Mutating a nanobody against a DUF3168 domain-containing protein

The target is a DUF3168 domain-containing protein from Streptosporangiaceae.

Target sequence: MTPLPSRPLVDALLASWRAAVPDTLKIHDAQASPDAEPPYAVAYFDTGMKSGFHRDLTNDGPNELRYQITSVGATRDQAAWVADKMAAAVLGTVATVSGRRVWPAIEEGSQPVRREDDGTALFFATAQYLTRSDPT

Starting nanobody: QVQLQESGGGLVQAGGSLRLSCAASGSLFPLMDVDWDRQAPGKQRELVATINIFGRTEYADSVKGRFTISRDNAKNTVYLQMNSLKPEDTAVYYCNARSIPLRGRPYDYWGQGTQVTVSS

Computed backbone of the complex, before any changes:
Amino acid sequence: MTPLPSRPLVDALLASWRAAVPDTLKIHDAQASPDAEPPYAVAYFDTGMKSGFHRDLTNDGPNELRYQITSVGATRDQAAWVADKMAAAVLGTVATVSGRRVWPAIEEGSQPVRREDDGTALFFATAQYLTRSDPT
Amino acid sequence: QVQLQESGGGLVQAGGSLRLSCAASGSLFPLMDVDWDRQAPGKQRELVATINIFGRTEYADSVKGRFTISRDNAKNTVYLQMNSLKPEDTAVYYCNARSIPLRGRPYDYWGQGTQVTVSS
Repeated sequence: MTPLPSRPLVDALLASWRAAVPDTLKIHDAQASPDAEPPYAVAYFDTGMKSGFHRDLTNDGPNELRYQITSVGATRDQAAWVADKMAAAVLGTVATVSGRRVWPAIEEGSQPVRREDDGTALFFATAQYLTRSDPT
Repeated sequence: QVQLQESGGGLVQAGGSLRLSCAASGSLFPLMDVDWDRQAPGKQRELVATINIFGRTEYADSVKGRFTISRDNAKNTVYLQMNSLKPEDTAVYYCNARSIPLRGRPYDYWGQGTQVTVSS
């Protein structure tokens, strides 16, 4: 079985979600800037290990891509709103990638809104998803 | 602030086993990638094993097949099960956690280390 690269799928998922949410809801890949202001979401994709061993977007499970969406708000209600918009975008869209069949996302888990406990005034919720794809 | 506490080190005969624990404080543990590093006297610190927030693991070639990293998010703890220990595994073992904050760049946390000594 030839591994599929992760980057084209990641880019396509981000594009489909960005098109499905209001323009005011920014979706960040991996990291929001230090001056990011809610509402926003951060997507963290499991595309490989980062430190010292092996990192290759073409390796280790090209058919299964797991990711986490962290939905961020200045209030509990705003974080819940971001989480609802992101869940609808992730579960309600299917990305298009040349040379691949991409399946609808599966939610693997979610955690309720809570306040960040290191002194910021931010609220966040997390959810975990799986997107499968096959070569065509 | 996250604090990391290693435990489970000690003296063991070659061929034996130890289980190290790294317990983390705070609510951010499920958002942390965790590494085990080791440092033997006179040598540079080396990465031994890593586990990300999804549970994906990687190992140094020198320990692959003998060591297993795992996590228990309910207990805010990462484990390193070390089997078939060799004298060259003797080192101080450290856990390192990298938190992805809600904004800004990642921040690293380090434990104080636990000594593992493998006698021949």

None of these binders has been made or assayed, so every structure and binding effect is a computed prediction.

The first step mutates binder Ile53 to Asn, Tyr59 to Val and Gly104 to Asn. Predicted binding falls relative to the reference, the best design so far, which here is the starting nanobody. Asn53 trades packing on target Tyr44 and Gln68 for a hydrogen bond to Gln68, while position 59 stays peripheral. Asn104 rests on target Pro34 but loses the glycine's backbone hydrogen bonds to target Gln31 and Ala32, a possible cause of the decline. Mutations carry forward only when they improve on the reference.

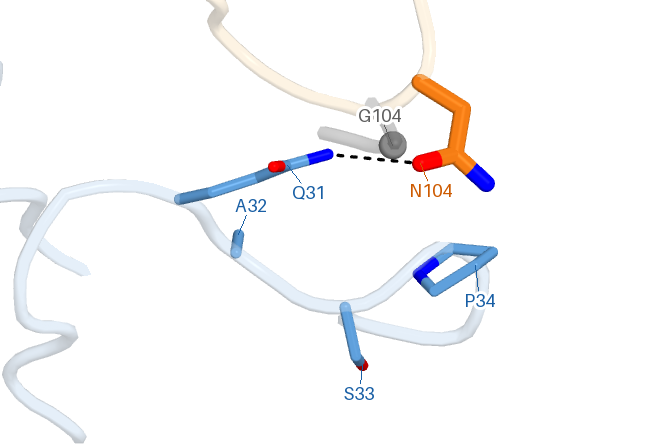
Gly104 to Asn near target Gln31, Ala32 and Pro34, with the old residue in gray, the new in orange and the target in blue. These views use one predicted model apiece and draw its polar contacts as dashes; only those that persist from model to model count as bonds in the text.

With binder Thr50 to Ile, Glu58 to Val and Leu102 to Lys, affinity is expected to decrease. Positions 50 and 58 both let go of target Phe53. Lys102 gains a salt bridge to target Glu116 but leaves target Leu122, and the lost packing may outweigh the new charge pair.

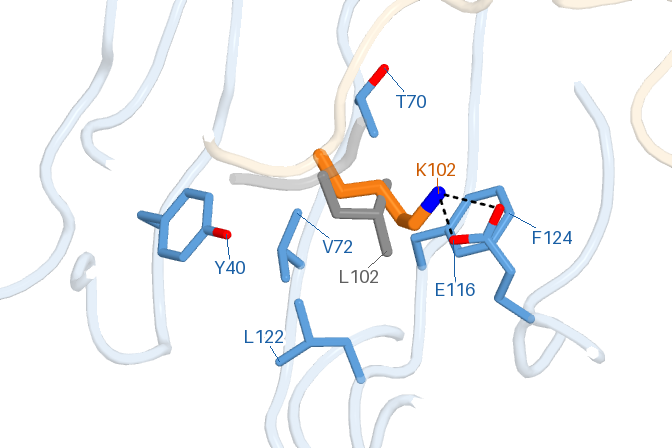
Leu102 to Lys among target Tyr40, Glu116, Leu122 and Phe124.

Carrying Phe54 to Val and Gly104 to Phe, the binder is predicted to bind far worse. Phe54 spreads over target Tyr44, Asp46, Arg66, Tyr67 and Gln68 in the reference. The variant cannot be placed reliably, so contacts cannot show which mutation is responsible.

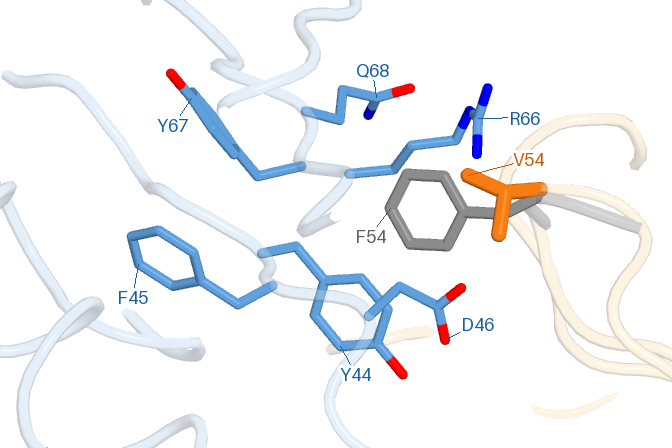
Phe54 to Val, laid onto the reference pose, near target Tyr44, Arg66 and Gln68.

Mutating binder Met32 to Phe, Pro101 to Ser and Pro106 to Glu reduces modelled binding. None of these positions has much direct contact, yet binder Arg103 comes off target Pro34, and binder Gly104 loses its bond to target Ala32. Proline restricts the backbone, so these prolines may hold the CDR3 loop in shape for their neighbors.

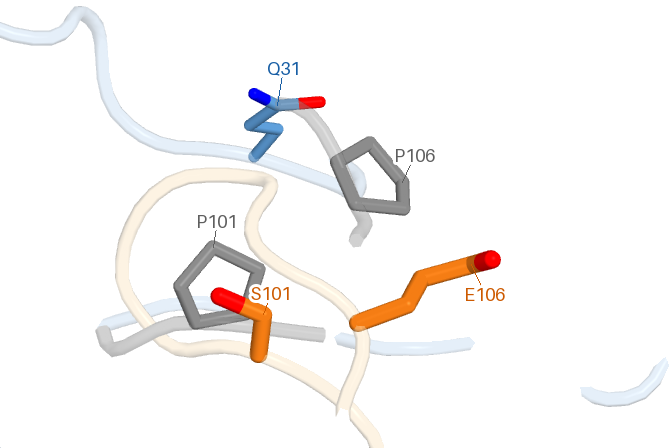
Pro101 to Ser and Pro106 to Glu, with target Gln31.

After binder Glu58 to Tyr and Gly104 to Ile, computed affinity drops sharply. Position 58 moves from target Met49 and Phe53 to target Leu57 and Asn59. Ile104 finds no lasting contact, and binder Leu102 loses its hold on target Tyr40 and Leu122. A branched side chain in place of glycine may unseat this stretch of CDR3.

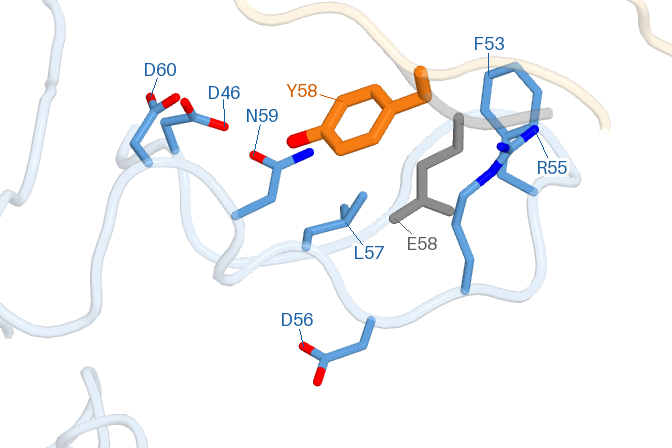
Glu58 to Tyr near target Phe53, Leu57 and Asn59.

With Asp33 to Asn, Asp35 to Pro and Arg105 to Ile in place, the binder is expected to bind worse. Neutral Asn33 keeps neither the salt bridge to target Lys50 nor the hydrogen bond to target Tyr44. Positions 35 and 105 have little contact to lose, though Pro35 could strain the backbone. New packing by binder Ser27 and Leu28 apparently fails to compensate.

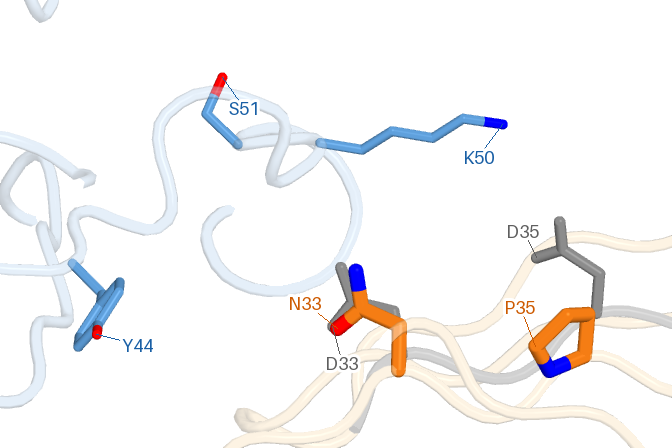
Asp33 to Asn and Asp35 to Pro, with target Tyr44, Lys50 and Ser51.

Combining binder Ser27 to Lys, Ile53 to Phe and Arg103 to Trp greatly reduces predicted binding. In the reference, Ser27 hydrogen-bonds to target Asp117, Ile53 lies on target Tyr44 and Gln68, and Arg103 runs along target Pro34, Ala36 and Leu122 while pairing with Glu37. Tryptophan cannot supply that charge, but without a dependable model of the variant complex, the cause stays open.

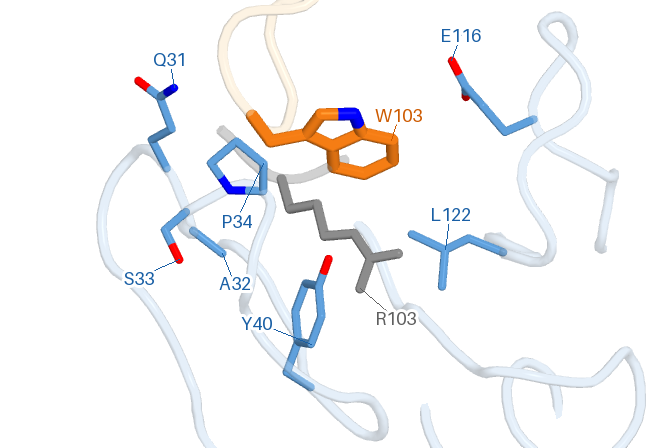
Arg103 to Trp near target Pro34, Tyr40 and Leu122.

Given binder Leu31 to Arg and Gly104 to Asp, affinity is predicted to decrease. Arg31 stays on target Phe124, reaches Thr126 and forms a salt bridge with target Glu116. Against those gains, Asp104 gives up the glycine's backbone bonds, as Asn104 does, and binder Arg56 stops packing against target Asp46. Replacing the glycine again looks costly.

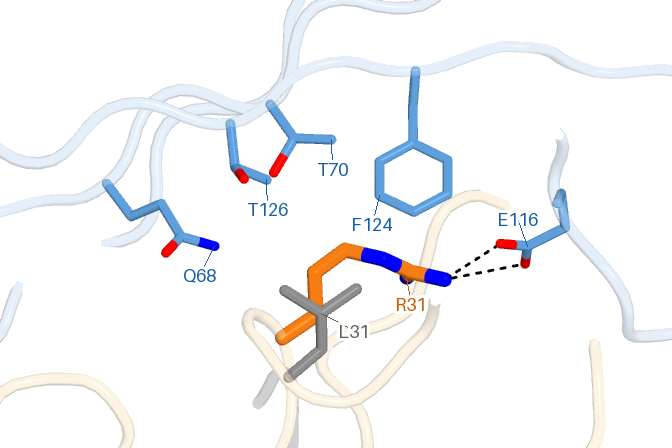
Leu31 to Arg beside target Glu116, Phe124 and Thr126.

A binder with Leu31 to Val, Arg56 to Lys and Gly104 to Leu is computed to bind much worse. Leu31 normally meets target Phe124, and Arg56 lies on target Met49 and pairs with Asp46. No trustworthy placement emerges to explain the loss, though it fits the pattern at Gly104.

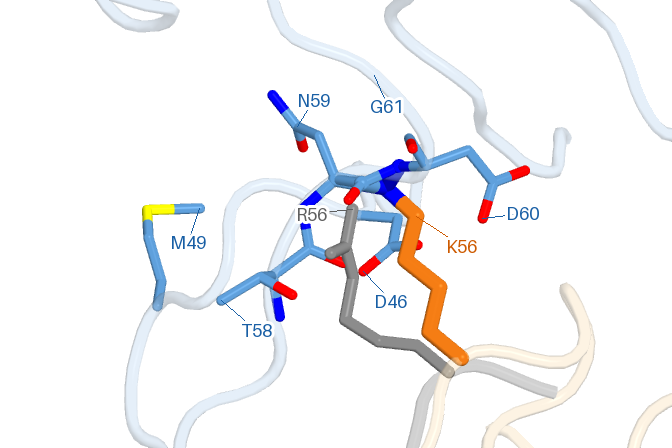
Arg56 to Lys near target Asp46 and Met49.

Mutating binder Leu28 to Phe and Leu102 to Ala does essentially nothing to predicted binding, and the reference stays. Ala102 loses the leucine's packing on target Glu116, Leu122 and Phe124, but touches target Val72, keeps its backbone bond to Tyr40 and adds one to Glu116. Phe28 picks up target Arg114. Gains and losses may simply cancel.

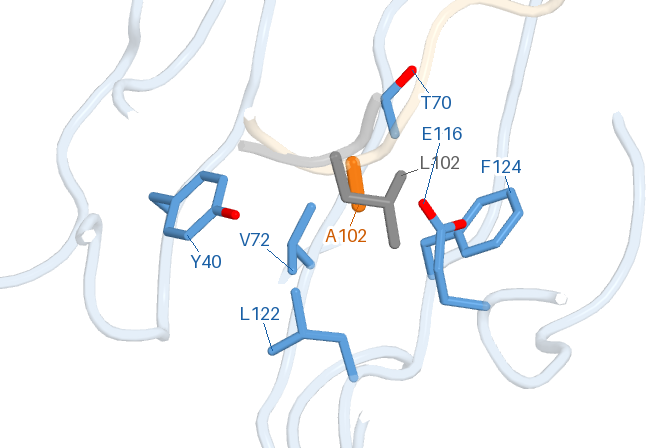
Leu102 to Ala among target Tyr40, Val72, Glu116 and Phe124.

With binder Ile51 to Leu and Asn52 to Arg, affinity is expected to fall steeply. Ile51 only grazes target Met49, whereas Asn52 sits against it and hydrogen-bonds to target Asp46. Arginine may be too long for that spot despite its suitable charge, but the variant's placement is too uncertain to confirm this.

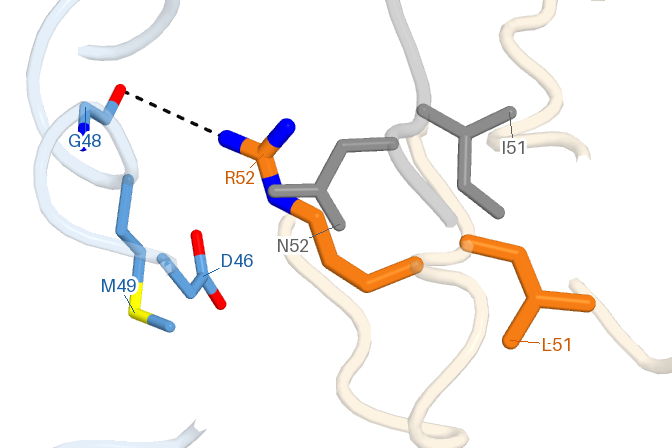
Ile51 to Leu and Asn52 to Arg, with target Asp46, Gly48 and Met49.

Carrying Asp33 to Glu and Leu102 to Lys, the binder is predicted to bind worse. Glu33 keeps the salt bridge to target Lys50 but loses the hydrogen bond to target Tyr44, suggesting that length matters as well as charge. Lys102 again pairs with target Glu116 and leaves Leu122, this time also touching target Thr70. Binder Ser27 loses its bond to target Asp117.

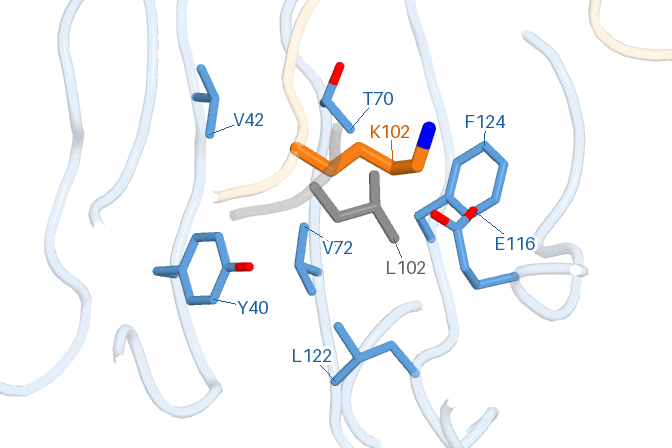
Leu102 to Lys near target Tyr40, Thr70, Glu116 and Phe124.

Combining binder Asn52 to Lys, Ile53 to Met and Pro106 to Arg reduces modelled binding by a wide margin. In the reference, Asn52 bonds to target Asp46, Ile53 rests on target Tyr44 and Gln68, and Pro106 only skims target Gln31. The variant settles into no convincing position, so its contacts offer no explanation. Both long, positive side chains tried at position 52 accompany large losses, which hints at crowding there, although neither is tested alone.

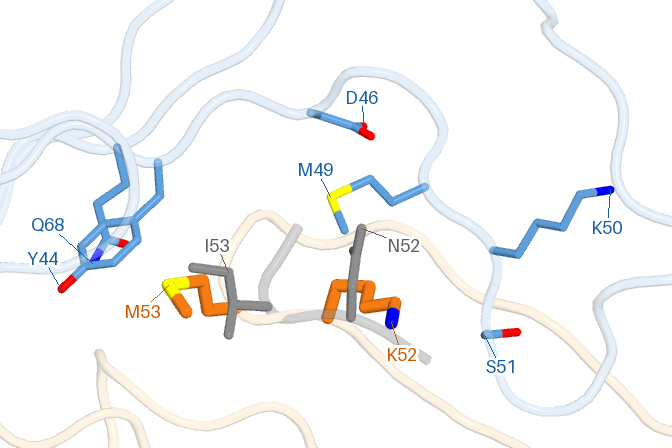
Asn52 to Lys and Ile53 to Met, with target Tyr44, Asp46, Met49 and Gln68.

Mutating binder Phe54 to Ala and Ile100 to Lys improves predicted binding, and this variant becomes the reference. The nanobody shifts on the target. Ala54 gives up the ring's broad packing and merely brushes target Gln111 and Gln128. Lys100 lies on target Tyr44 as the isoleucine does, and binder Pro101 gains a backbone hydrogen bond to that tyrosine. Binder Asn52 loses its bond to target Asp46, and binder Arg56 moves its packing from Asp46 to target Arg66, despite their like charges. The gain may come from the new pose as a whole, and neither mutation can be credited alone.

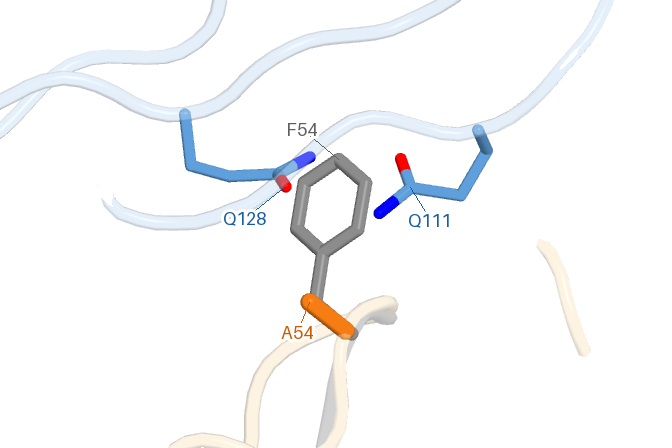
Phe54 to Ala, with the earlier binder laid onto the new pose, near target Gln111 and Gln128.

With Thr50 to Ala, Ile53 to Thr and Tyr59 to Phe in place, the binder is expected to bind worse than the new reference. Ala50 no longer reaches target Phe53, and position 59 still only grazes it. In the shifted pose, binder Ile53 lies against target Gln111 and Thr126, and Thr53 exchanges that packing for hydrogen bonds to target Gln68 and Gln128. As with Asn53 earlier, polar bonds may be a poor substitute for nonpolar contact here, since polar groups must shed water to form them.

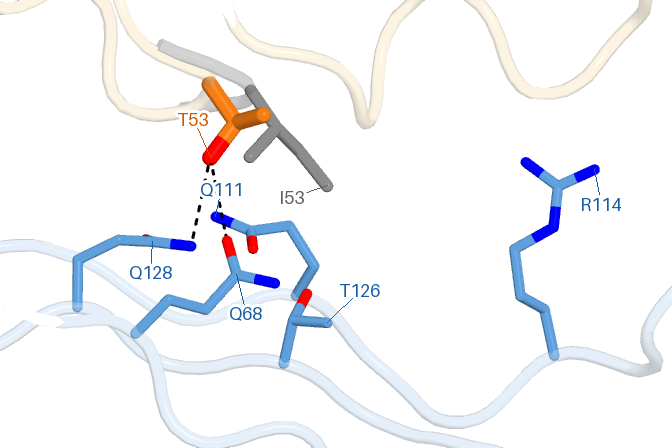
Ile53 to Thr among target Gln68, Gln111, Thr126 and Gln128.

Combining binder Ser27 to Asn, Leu31 to Glu and Leu102 to Arg improves computed binding, and all three mutations join the reference. Asn27 loses the hydrogen bond that serine makes to target Asp118 in this pose. Glu31 stays on target Phe124 and adds a salt bridge to target Arg114. Arg102 leaves target Leu122 but keeps the backbone bond to Tyr40 and the contact with Phe124, while reaching target Thr70 and Val72 and pairing with Glu116. Binder Pro101 and Pro106 also settle against target Tyr44. The likely benefit is that charge pairs are added while much of the packing survives. Lys102 also pairs with Glu116 in two variants that fare worse, so that salt bridge is no guarantee, and arginine's longer reach, the shifted pose or the accompanying mutations may make the difference.

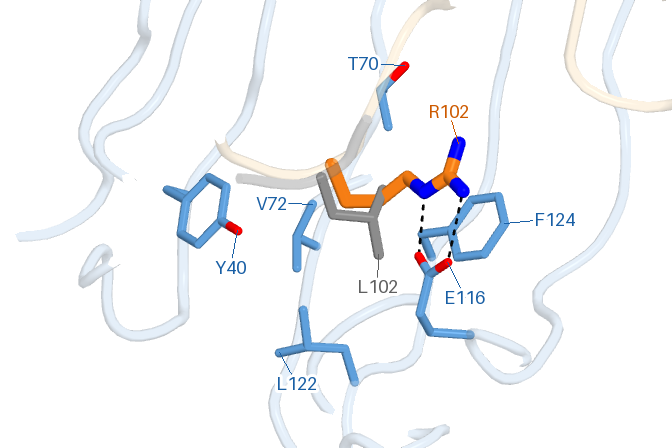
Leu102 to Arg among target Tyr40, Thr70, Val72, Glu116 and Phe124.

The best design overall carries Ser27 to Asn, Leu31 to Glu, Phe54 to Ala, Ile100 to Lys and Leu102 to Arg. It is predicted to bind better than the starting nanobody, and its interface is modelled with moderate confidence.

Final nanobody: QVQLQESGGGLVQAGGSLRLSCAASGNLFPEMDVDWDRQAPGKQRELVATINIAGRTEYADSVKGRFTISRDNAKNTVYLQMNSLKPEDTAVYYCNARSKPRRGRPYDYWGQGTQVTVSS

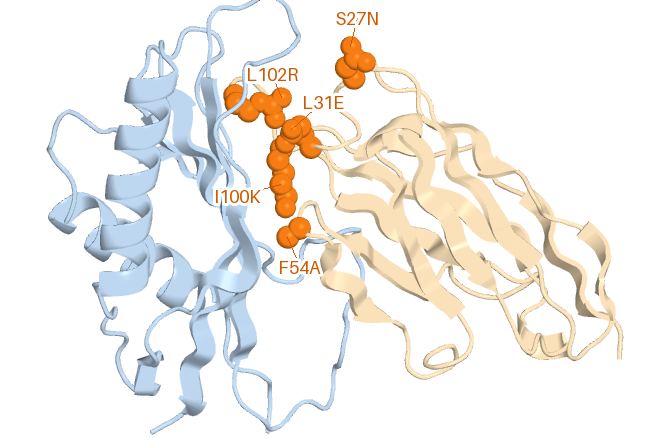
The whole final complex, with the target in pale blue, the binder in pale orange and the side chains that differ from the start as orange spheres.

Against this target, the predictions favor an interface carried mainly by CDR3. Binder Lys100, Pro101 and Pro106 gather around target Tyr44, with the prolines probably also shaping the loop. Position 102 bonds through its backbone to target Tyr40, and in the final pose a long, positive side chain there can both lie across the target's strands and pair with its Glu116. Binder Arg103 covers target Pro34 and Leu122, and Gly104 brings the binder's backbone close enough to bond with target Ala32. Outside CDR3, the favored design has an acidic residue at 31 beside target Arg114 and Phe124, a nonpolar isoleucine at 53, a small residue at 54 together with Lys100, and framework Leu47 against target Phe53.

The predictions argue most consistently against replacing binder Gly104, since every variant that does so fares worse, though always alongside other mutations. With the same caveat, they disfavor long, positive side chains at binder position 52, small polar ones at 53, removing the CDR3 prolines, giving up contact with target Phe53 and, in the starting pose, altering binder Asp33. A new salt bridge looks most useful when the surrounding packing and backbone hydrogen bonds stay largely in place.